The target is a bacterial DUF3303 domain-containing protein.

Target sequence: MAKYIVEVYHSPDKIECLRTIQIFLSSGSHFLTHADWGCLDGEHKAWFIMDVDRKEEALRIVPSFYRKNTKIIKLSRFNLQEVENLLKQHEI

Starting nanobody, numbered sequentially along the chain: QVQLQESGGGLVQAGGSLRLSCAASGRTSSIAAVGWFRQAPGKEREFVAAILWGGGNTYDADSVKGRFAISRDNAKNTVYLQMNSLKPEDTAVYYCAAGTIVFDADSESEYDYWGQGTQVTVSS

A model of the two together, with the target as the first chain:
């Protein structure tokens, strides 16, 4: 399993934005109904995070019409000691 | 409330092209998506392609990807299915359908209004 952020783009048109939100909230998906939205701040995107084995599993959560407009990023977490050790290896 | 009328079906030779039309009337402002489905004799109805009414996003079945293209003309309240490189296995009655909330484009149960169908026959 790995952690992924899913970013779904939608139309900036006000009515189309509301229809997209309606689709997400009407779904049976925990992830879609709890997605975070940037629409009111001018970022016409929705985001949710999930732990899955493959990107393809995350994409299947996204409603069919929006899959072509979806970006999925595998997330990493670092700690300071790891970063400091790597910097020392590069004499920084 | 919403009425759908298909047209453009007919007989065509393999490798040929047809364009189907689906004209919507009535309360068309309630439509969120329009899809095309088809049913061959003795088979279950299967999804072909769908389009969001307002946003224009599309979704296609793998069996027709690259050969069929769905589009719409907002001014005419009409959705089109351009069918190219037709094969005998594309022979079916083609139905257009409209839904007010559609999550899965390929789910028949999410479409509330259906046309009467138009026959497409592809000869070898």
């Amino acid at each position: 399993m790995a952690k992924y952020i899913v970013e779904v783009y939608h139309s900036p048109d006000k009515i189309e934005c509301l229809r997209t939100i309606q689709i997400f909230l009407s779904s049976g998906s925990h992830f879609l109904t709890h997605a975070d939205w940037g629409c009111l701040d001018g970022e016409h995107k929705a985001w949710f995070i999930m732990d899955v084995d493959r990107k393809e599993e995350a994409l299947r959560i996204v409603p069919s019409f929006y899959r072509k407009n979806t970006k999925i990023i595998k997330l990493s977490r670092f700690n300071l000691q790891e970063v400091e050790n790597l910097l020392k290896q590069h004499e920084i | 409330q919403v009425q759908l009328q298909e047209s453009g079906g007919g007989l065509v030779q393999a490798g040929g092209s047809l364009r189907l039309s689906c004209a919507a009337s009535g309360r068309t402002s309630s439509i969120a998506a329009v899809g095309w489905f088809r049913q061959a004799p003795g088979k279950e109805r299967e999804f072909v392609a769908a389009i969001l009414w307002g946003g224009g996003n599309t979704y296609d079945a793998d069996s027709v990807k690259g050969r069929f293209a769905i589009s719409r003309d907002n001014a005419k309240n009409t959705v089109y299915l351009q069918m190219n490189s037709l094969k005998p296995e594309d022979t079916a009655v083609y139905y257009c359908a409209a839904g007010t909330i559609v999550f899965d484009a390929d789910s028949e149960s999410e479409y509330d209004y259906w046309g009467q169908g138009t026959q497409v026959t592809v000869s070898s």

All structures and outcomes here are computed rather than measured, so every effect on binding is a prediction.

## Step 1: A105V

Binder A105, in CDR3, rests against target F65 and hydrogen bonds through its backbone to target S64. With A105V, predicted binding is much weaker. The variant cannot be placed reliably on the target, so its contacts are unknown. The branched valine probably needs more room than is available beside F65, and the starting design remains the template.

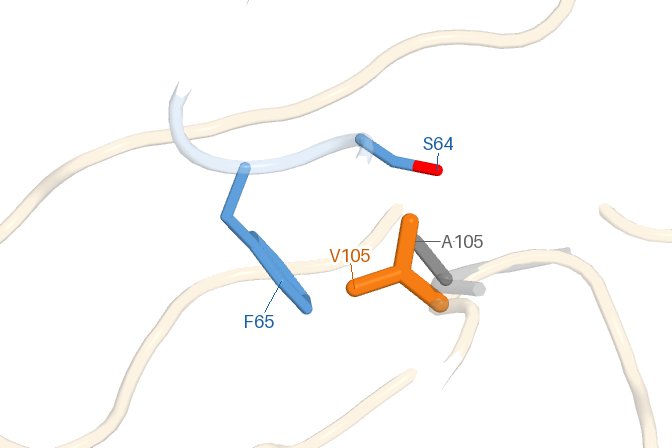
A105V laid onto the earlier pose beside target S64 and F65, with the old side chain gray, the new one orange and target residues blue. Dashes in these pictures mark polar contacts in a single prediction; the text goes by what most predictions agree on, which may be fewer bonds.

## Step 2: T58V

T58V replaces a hydroxyl with a methyl group in CDR2, where the threonine hydrogen bonds to target K68 through both backbone and side chain. Predicted binding is essentially unchanged, and the template is kept. V58 only grazes target F65 and K68, which suggests that the lost hydrogen bonds contribute little net stability.

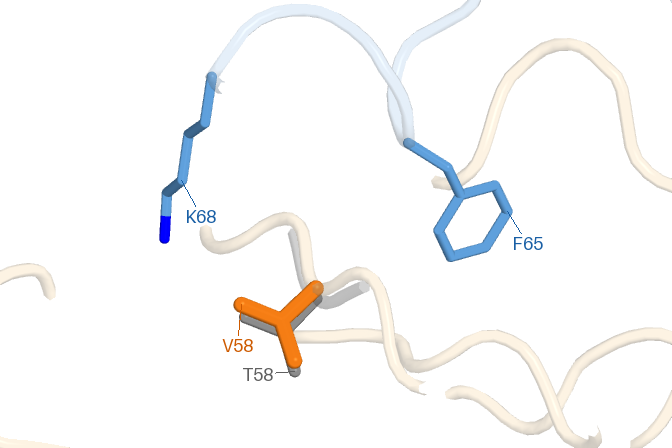
T58V with target F65 and K68.

## Step 3: A50W

The small side chain of binder A50, in CDR2, lies against target F65. A50W greatly reduces predicted binding and is discarded. No dependable arrangement of the complex emerges. A likely explanation is that the bulky indole takes up space that the F65 ring needs.

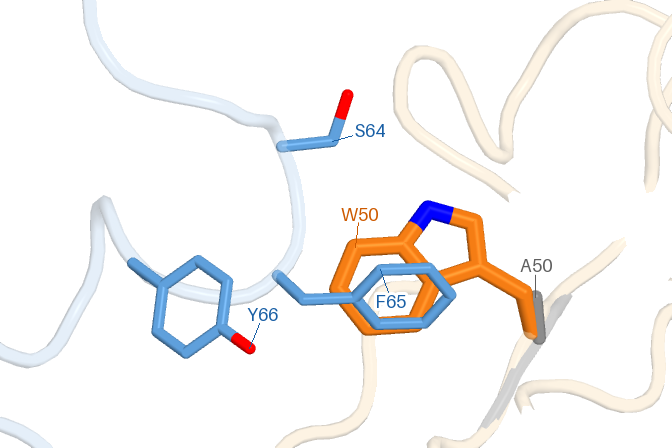
A50W laid onto the earlier pose, with target S64, F65 and Y66.

## Step 4: S29G

S29G removes the side chain of a CDR1 serine whose backbone hydrogen bonds to target R19. The change leaves predicted binding about the same and is not adopted. G29 keeps only marginal contact with R19, so that hydrogen bond appears dispensable.

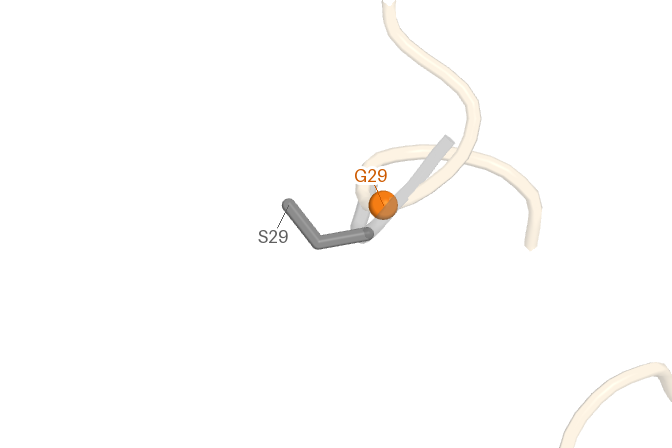
S29G, with no target residue close enough to be drawn.

## Step 5: A105N

A105N puts a polar amide in place of the binder methyl group that contacts target F65, next to the backbone hydrogen bond with target S64. Predicted binding is sharply reduced, and alanine stays. The model gives no trustworthy pose. Valine and asparagine differ in polarity but are both larger than alanine, making crowding the simplest shared explanation.

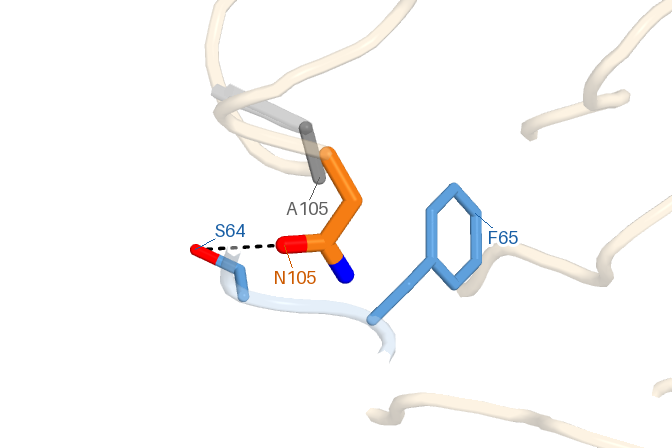
A105N with target S64 and F65.

## Step 6: T58I

T58I exchanges the binder threonine that hydrogen bonds to target K68 for a larger, nonpolar residue. Predicted binding shows no clear change, so the template stands. Like valine, I58 makes only glancing contact with target F65 and K68, again implying that the polar link to K68 is not essential.

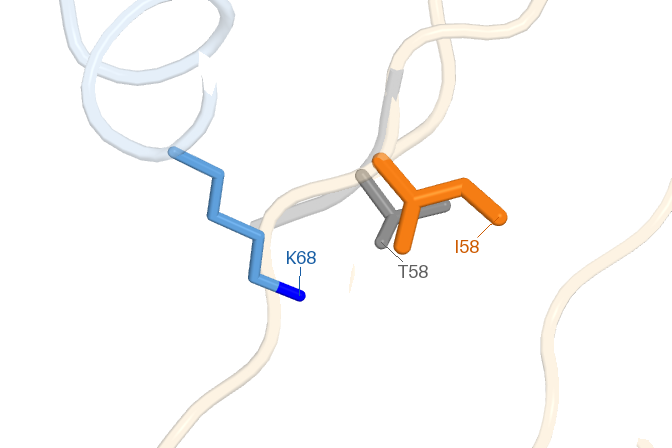
T58I beside target K68.

## Step 7: N57R

Binder N57, in CDR2, lies against target F65 and hydrogen bonds to the F65 backbone and to target N69. N57R makes predicted binding far weaker and is rejected. The variant has no reliable placement on the target. The long, charged arginine probably cannot reproduce the close fit and hydrogen bonding of the compact amide.

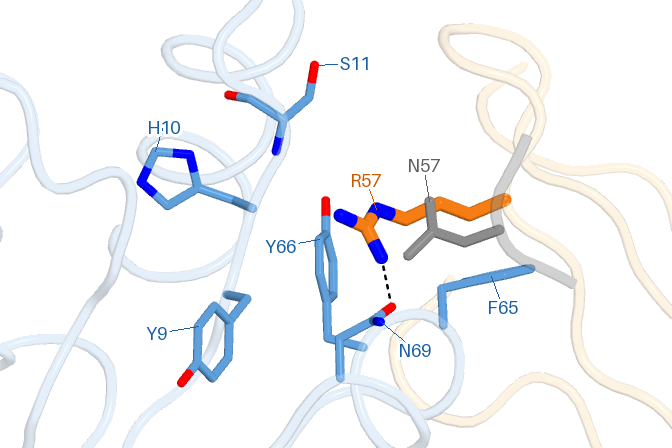
N57R with target residues including F65, Y66 and N69.

## Step 8: I51R

I51R introduces a positive charge at a CDR2 position where isoleucine only brushes target F65. Predicted binding is improved, and the variant becomes the template. R51 has equally slight contact with F65, while binder Y59 now settles against that ring. An indirect adjustment of the loop is possible, but the contacts of R51 itself do not explain the gain.

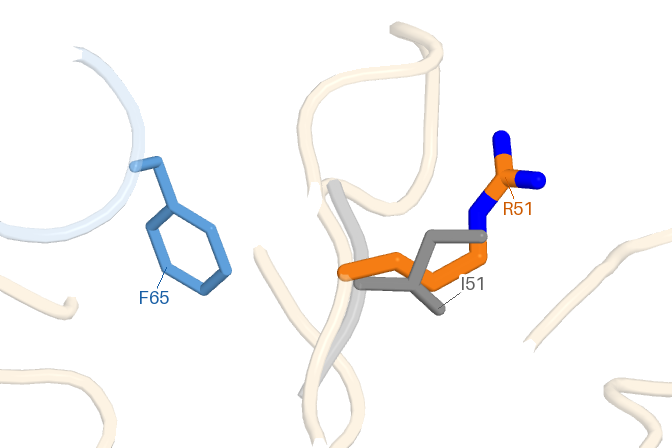
I51R with target F65.

## Step 9: F103I

In the template, CDR3 residue F103 contacts target I23 and S27 and forms a backbone-to-backbone hydrogen bond with target S64. F103I gives stronger predicted binding and is carried forward with I51R.

I103 retains the I23 and S27 contacts and adds target S26, although the S64 bond is lost. Binder N57 recovers its hydrogen bond to target N69, and binder I101 its contact with target Q22. Meanwhile, binder Y59 leaves target F65, and binder D104 loses a salt bridge to target R67. The branched aliphatic chain may fit the helix surface better than a flat ring, though so many shifts leave the cause uncertain.

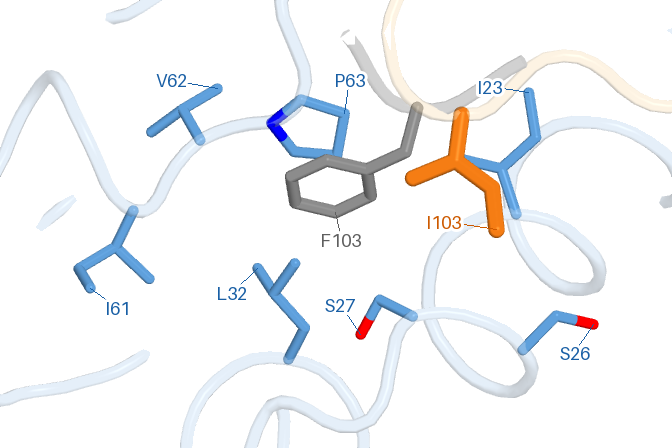
F103I with target residues including I23, S26, S27 and P63.

## Step 10: T58Y

T58Y places an aromatic ring where the binder threonine hydrogen bonds to target K68. Predicted binding is weaker, and threonine is retained. Y58 lies against K68 without the hydrogen bond, and binder K65 now sits close to that same target lysine. Since valine and isoleucine give up the bond without penalty on an earlier template, ring bulk or repulsion between the lysines is the more likely cause.

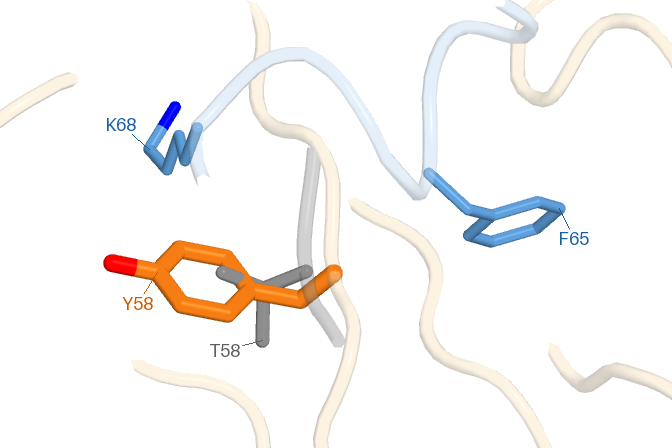
T58Y with target F65 and K68.

## Step 11: D104Y

Binder D104, in CDR3, has only a light contact with target S64 in the current template. D104Y improves predicted binding and joins I51R and F103I in the template.

Y104 hydrogen bonds to the backbone of target I61 and presses against I61 and P63. Binder I103 gains contact with P63 and restores the backbone bond to S64, while binder Y59 forms a hydrogen bond to target R67. Binder S29, L52 and N57 lose their links to target R19, Y66 and N69, respectively. Tyrosine probably suits this site because its ring covers a nonpolar patch while its hydroxyl can reach the target backbone.

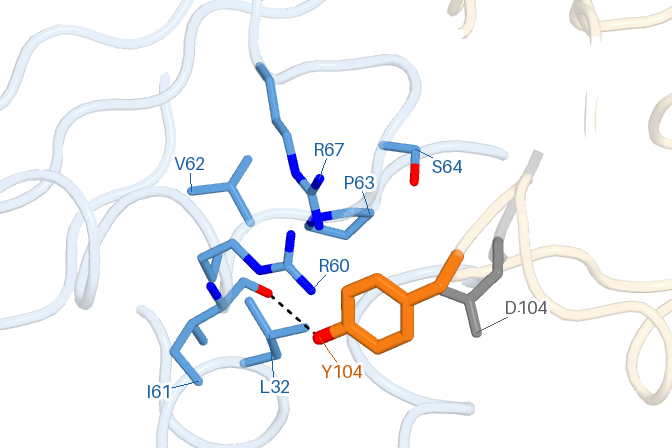
D104Y with target residues including I61, P63, S64 and R67.

## Step 12: A105S

A105S adds a hydroxyl to the binder alanine that touches target F65 and bonds through its backbone to target S64. The result is reduced predicted binding, and the change is dropped. S105 preserves these contacts and adds a side-chain hydrogen bond to S64, while binder Y59 leans onto target R67. The added contacts do not account for the loss. Fitting a hydroxyl into this apparently tight space, away from water, may cost more than the new bond returns.

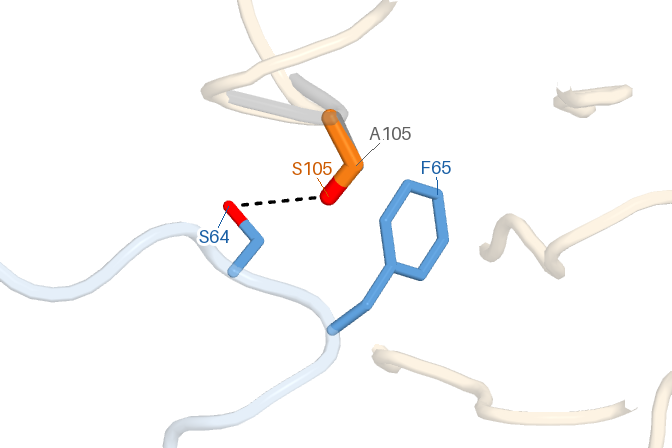
A105S with target S64 and F65.

## Step 13: G54E

G54E adds an acidic side chain to a CDR2 glycine that skims target E16. Predicted binding is effectively unchanged, and the template keeps glycine. E54 forms no persistent contact with the target. It may point into solvent, where it would avoid the like charge of E16.

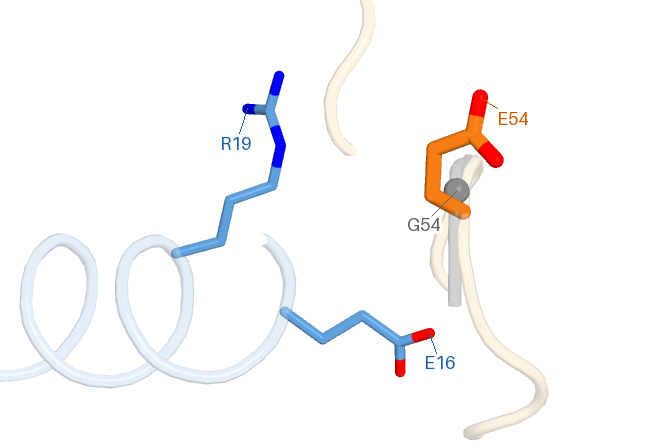
G54E with target E16 and R19.

## Step 14: S29F

Binder S29 has no stable target contact in the current template, and S29F gives it a large hydrophobic ring. Predicted binding stays about level, so the change is not kept. F29 also fails to engage the target, suggesting that this part of CDR1 lies outside the working interface.

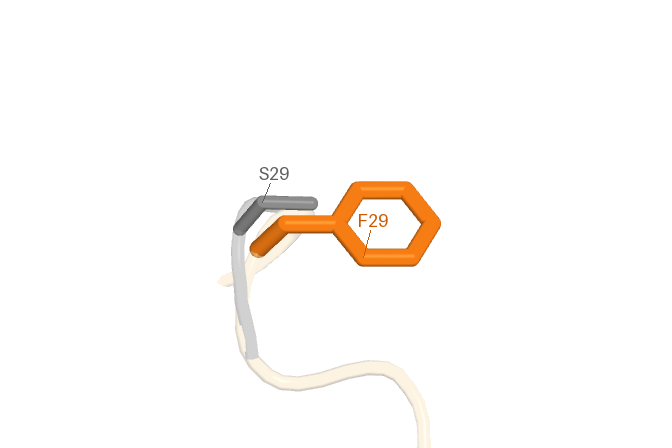
S29F, with no target residue near enough to be shown.

## Step 15: G56N

G56N adds an amide side chain at a CDR2 position with no lasting target contact. There is little difference in predicted binding, and the template is retained. N56 just reaches target E16, apparently too loosely to matter.

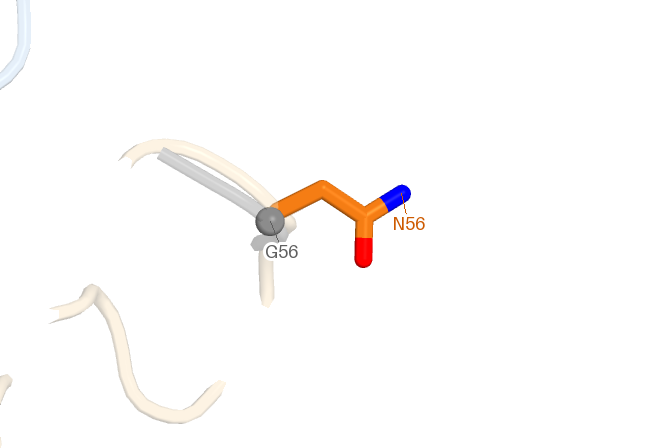
G56N, with no target residue within drawing distance.

## Step 16: G54S

G54S puts a small polar residue in place of the binder glycine at the edge of target E16. Predicted binding is about unchanged, and serine is not adopted. S54 holds no consistent target contact, although binder Y59 gains contact with target F65. Together with G54E, this suggests that position 54 has room for a side chain but offers it no useful partner.

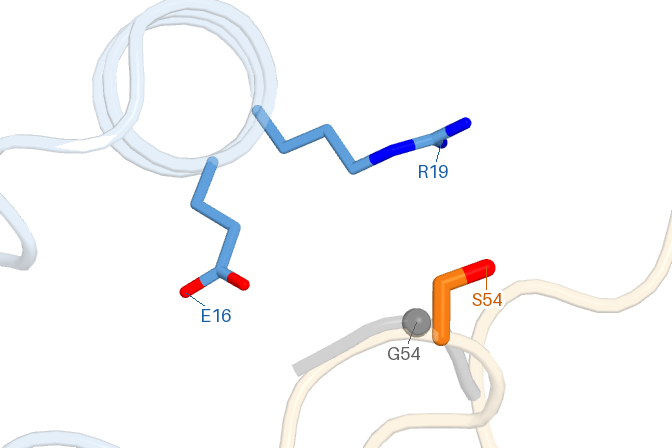
G54S with target E16 and R19.

## Step 17: L52P

Binder L52, in CDR2, sits against target F65, and L52P replaces it with a conformationally restricted proline. Predicted binding remains comparable, and leucine stays in the template. P52 still contacts F65, and binder Y59 moves against the ring as binder N57 stops packing there. The hydrogen bond from binder T58 to target K68 and the contact of binder I101 with target Q22 are also lost. Continued coverage of F65 may explain the tolerance.

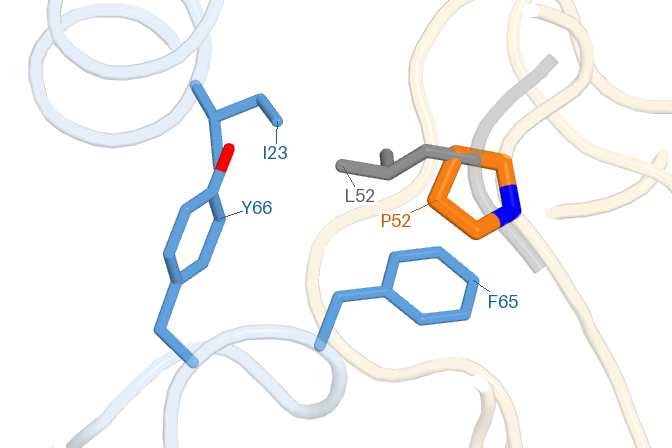
L52P with target I23, F65 and Y66.

## Step 18: Y104L

Y104L substitutes an aliphatic side chain for the binder tyrosine that covers target I61 and P63 and hydrogen bonds to the I61 backbone. Predicted binding is reduced, so tyrosine is kept. L104 makes only faint contact with target S64 and R67, and binder I103 loses its contact with target S26. Hydrophobicity alone seems insufficient here, although this change does not separate the reach of the ring from the role of its hydroxyl.

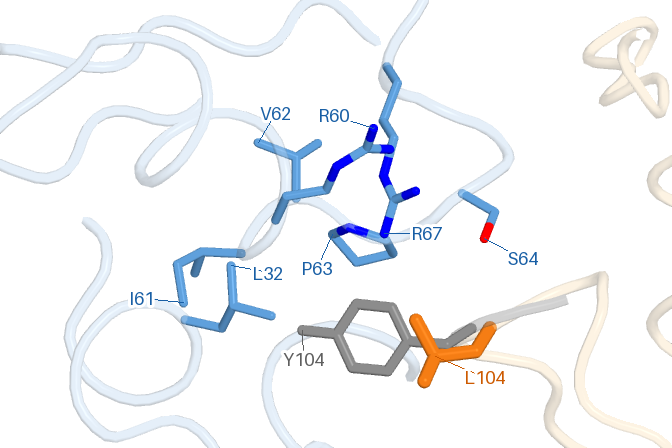
Y104L with target residues including I61, P63, S64 and R67.

## Step 19: Y59R

Binder Y59, in CDR2, rests against target S64 and hydrogen bonds to target R67. With Y59R, predicted binding is weaker, and the template is left as it is. R59 maintains the S64 contact but loses the hydrogen bond and brings a positive charge close to R67. Exchanging a favorable polar interaction for repulsion probably explains the loss.

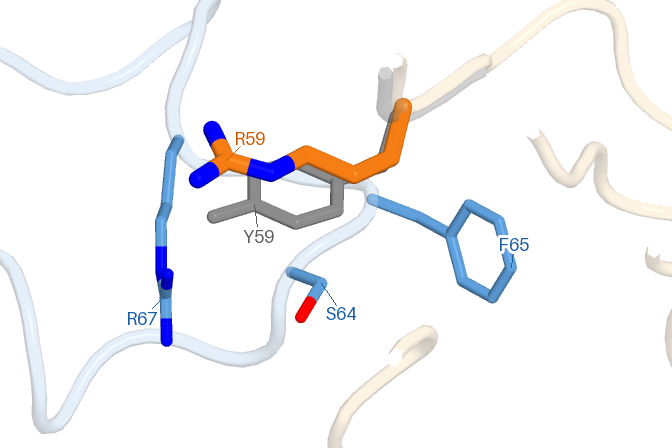
Y59R with target S64, F65 and R67.

## The final design and what the predictions favor

The best design is the template from step 11, which carries I51R, F103I and D104Y. Its predicted binding is much stronger than that of the starting nanobody, and its interface is modeled with confidence.

Final sequence: QVQLQESGGGLVQAGGSLRLSCAASGRTSSIAAVGWFRQAPGKEREFVAARLWGGGNTYDADSVKGRFAISRDNAKNTVYLQMNSLKPEDTAVYYCAAGTIVIYADSESEYDYWGQGTQVTVSS

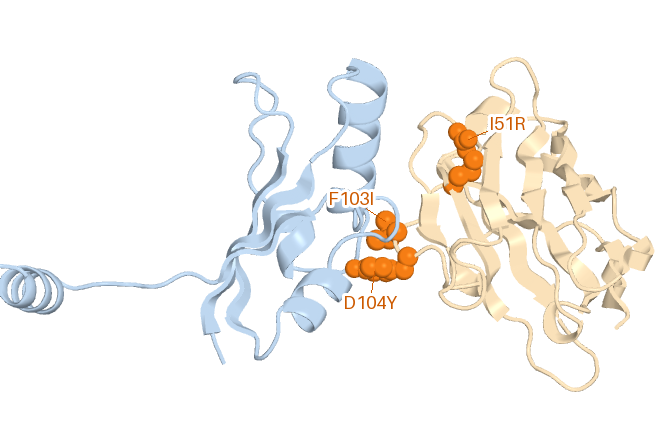
The whole final complex, with the target pale blue, the binder pale orange and the side chains that differ from the start shown as orange spheres.

The predictions favor a binder that closely surrounds target F65, here with A33, A50, L52, N57, V102 and A105. Alanine is preferred to every replacement tried at binder position 105, even serine, and to tryptophan at position 50. Position 57 favors the compact asparagine, which bonds to the F65 backbone, over arginine. Position 52 accepts either leucine or proline against the ring.

Beside this core, the predictions favor nonpolar contact combined with backbone hydrogen bonds. Isoleucine at binder position 103 fits against target I23, S26, S27 and P63, with binder I101 alongside on target Q22 and S26. Tyrosine at position 104 covers target I61 and P63 and bonds to the I61 backbone, which neither aspartate nor leucine does. The backbones of binder residues 103 and 105 hold target S64. In CDR2, tyrosine at position 59 offers a neutral partner for target R67, and arginine is favored over isoleucine at position 51 for reasons that remain unclear.

The changes tried at binder positions 29, 54 and 56 have little effect on predicted binding, and position 58 tolerates valine or isoleucine but disfavors tyrosine. The main features to avoid are added bulk around target F65, loss of the tyrosine that reaches target I61, and positive charge close to target R67 or, less certainly, K68.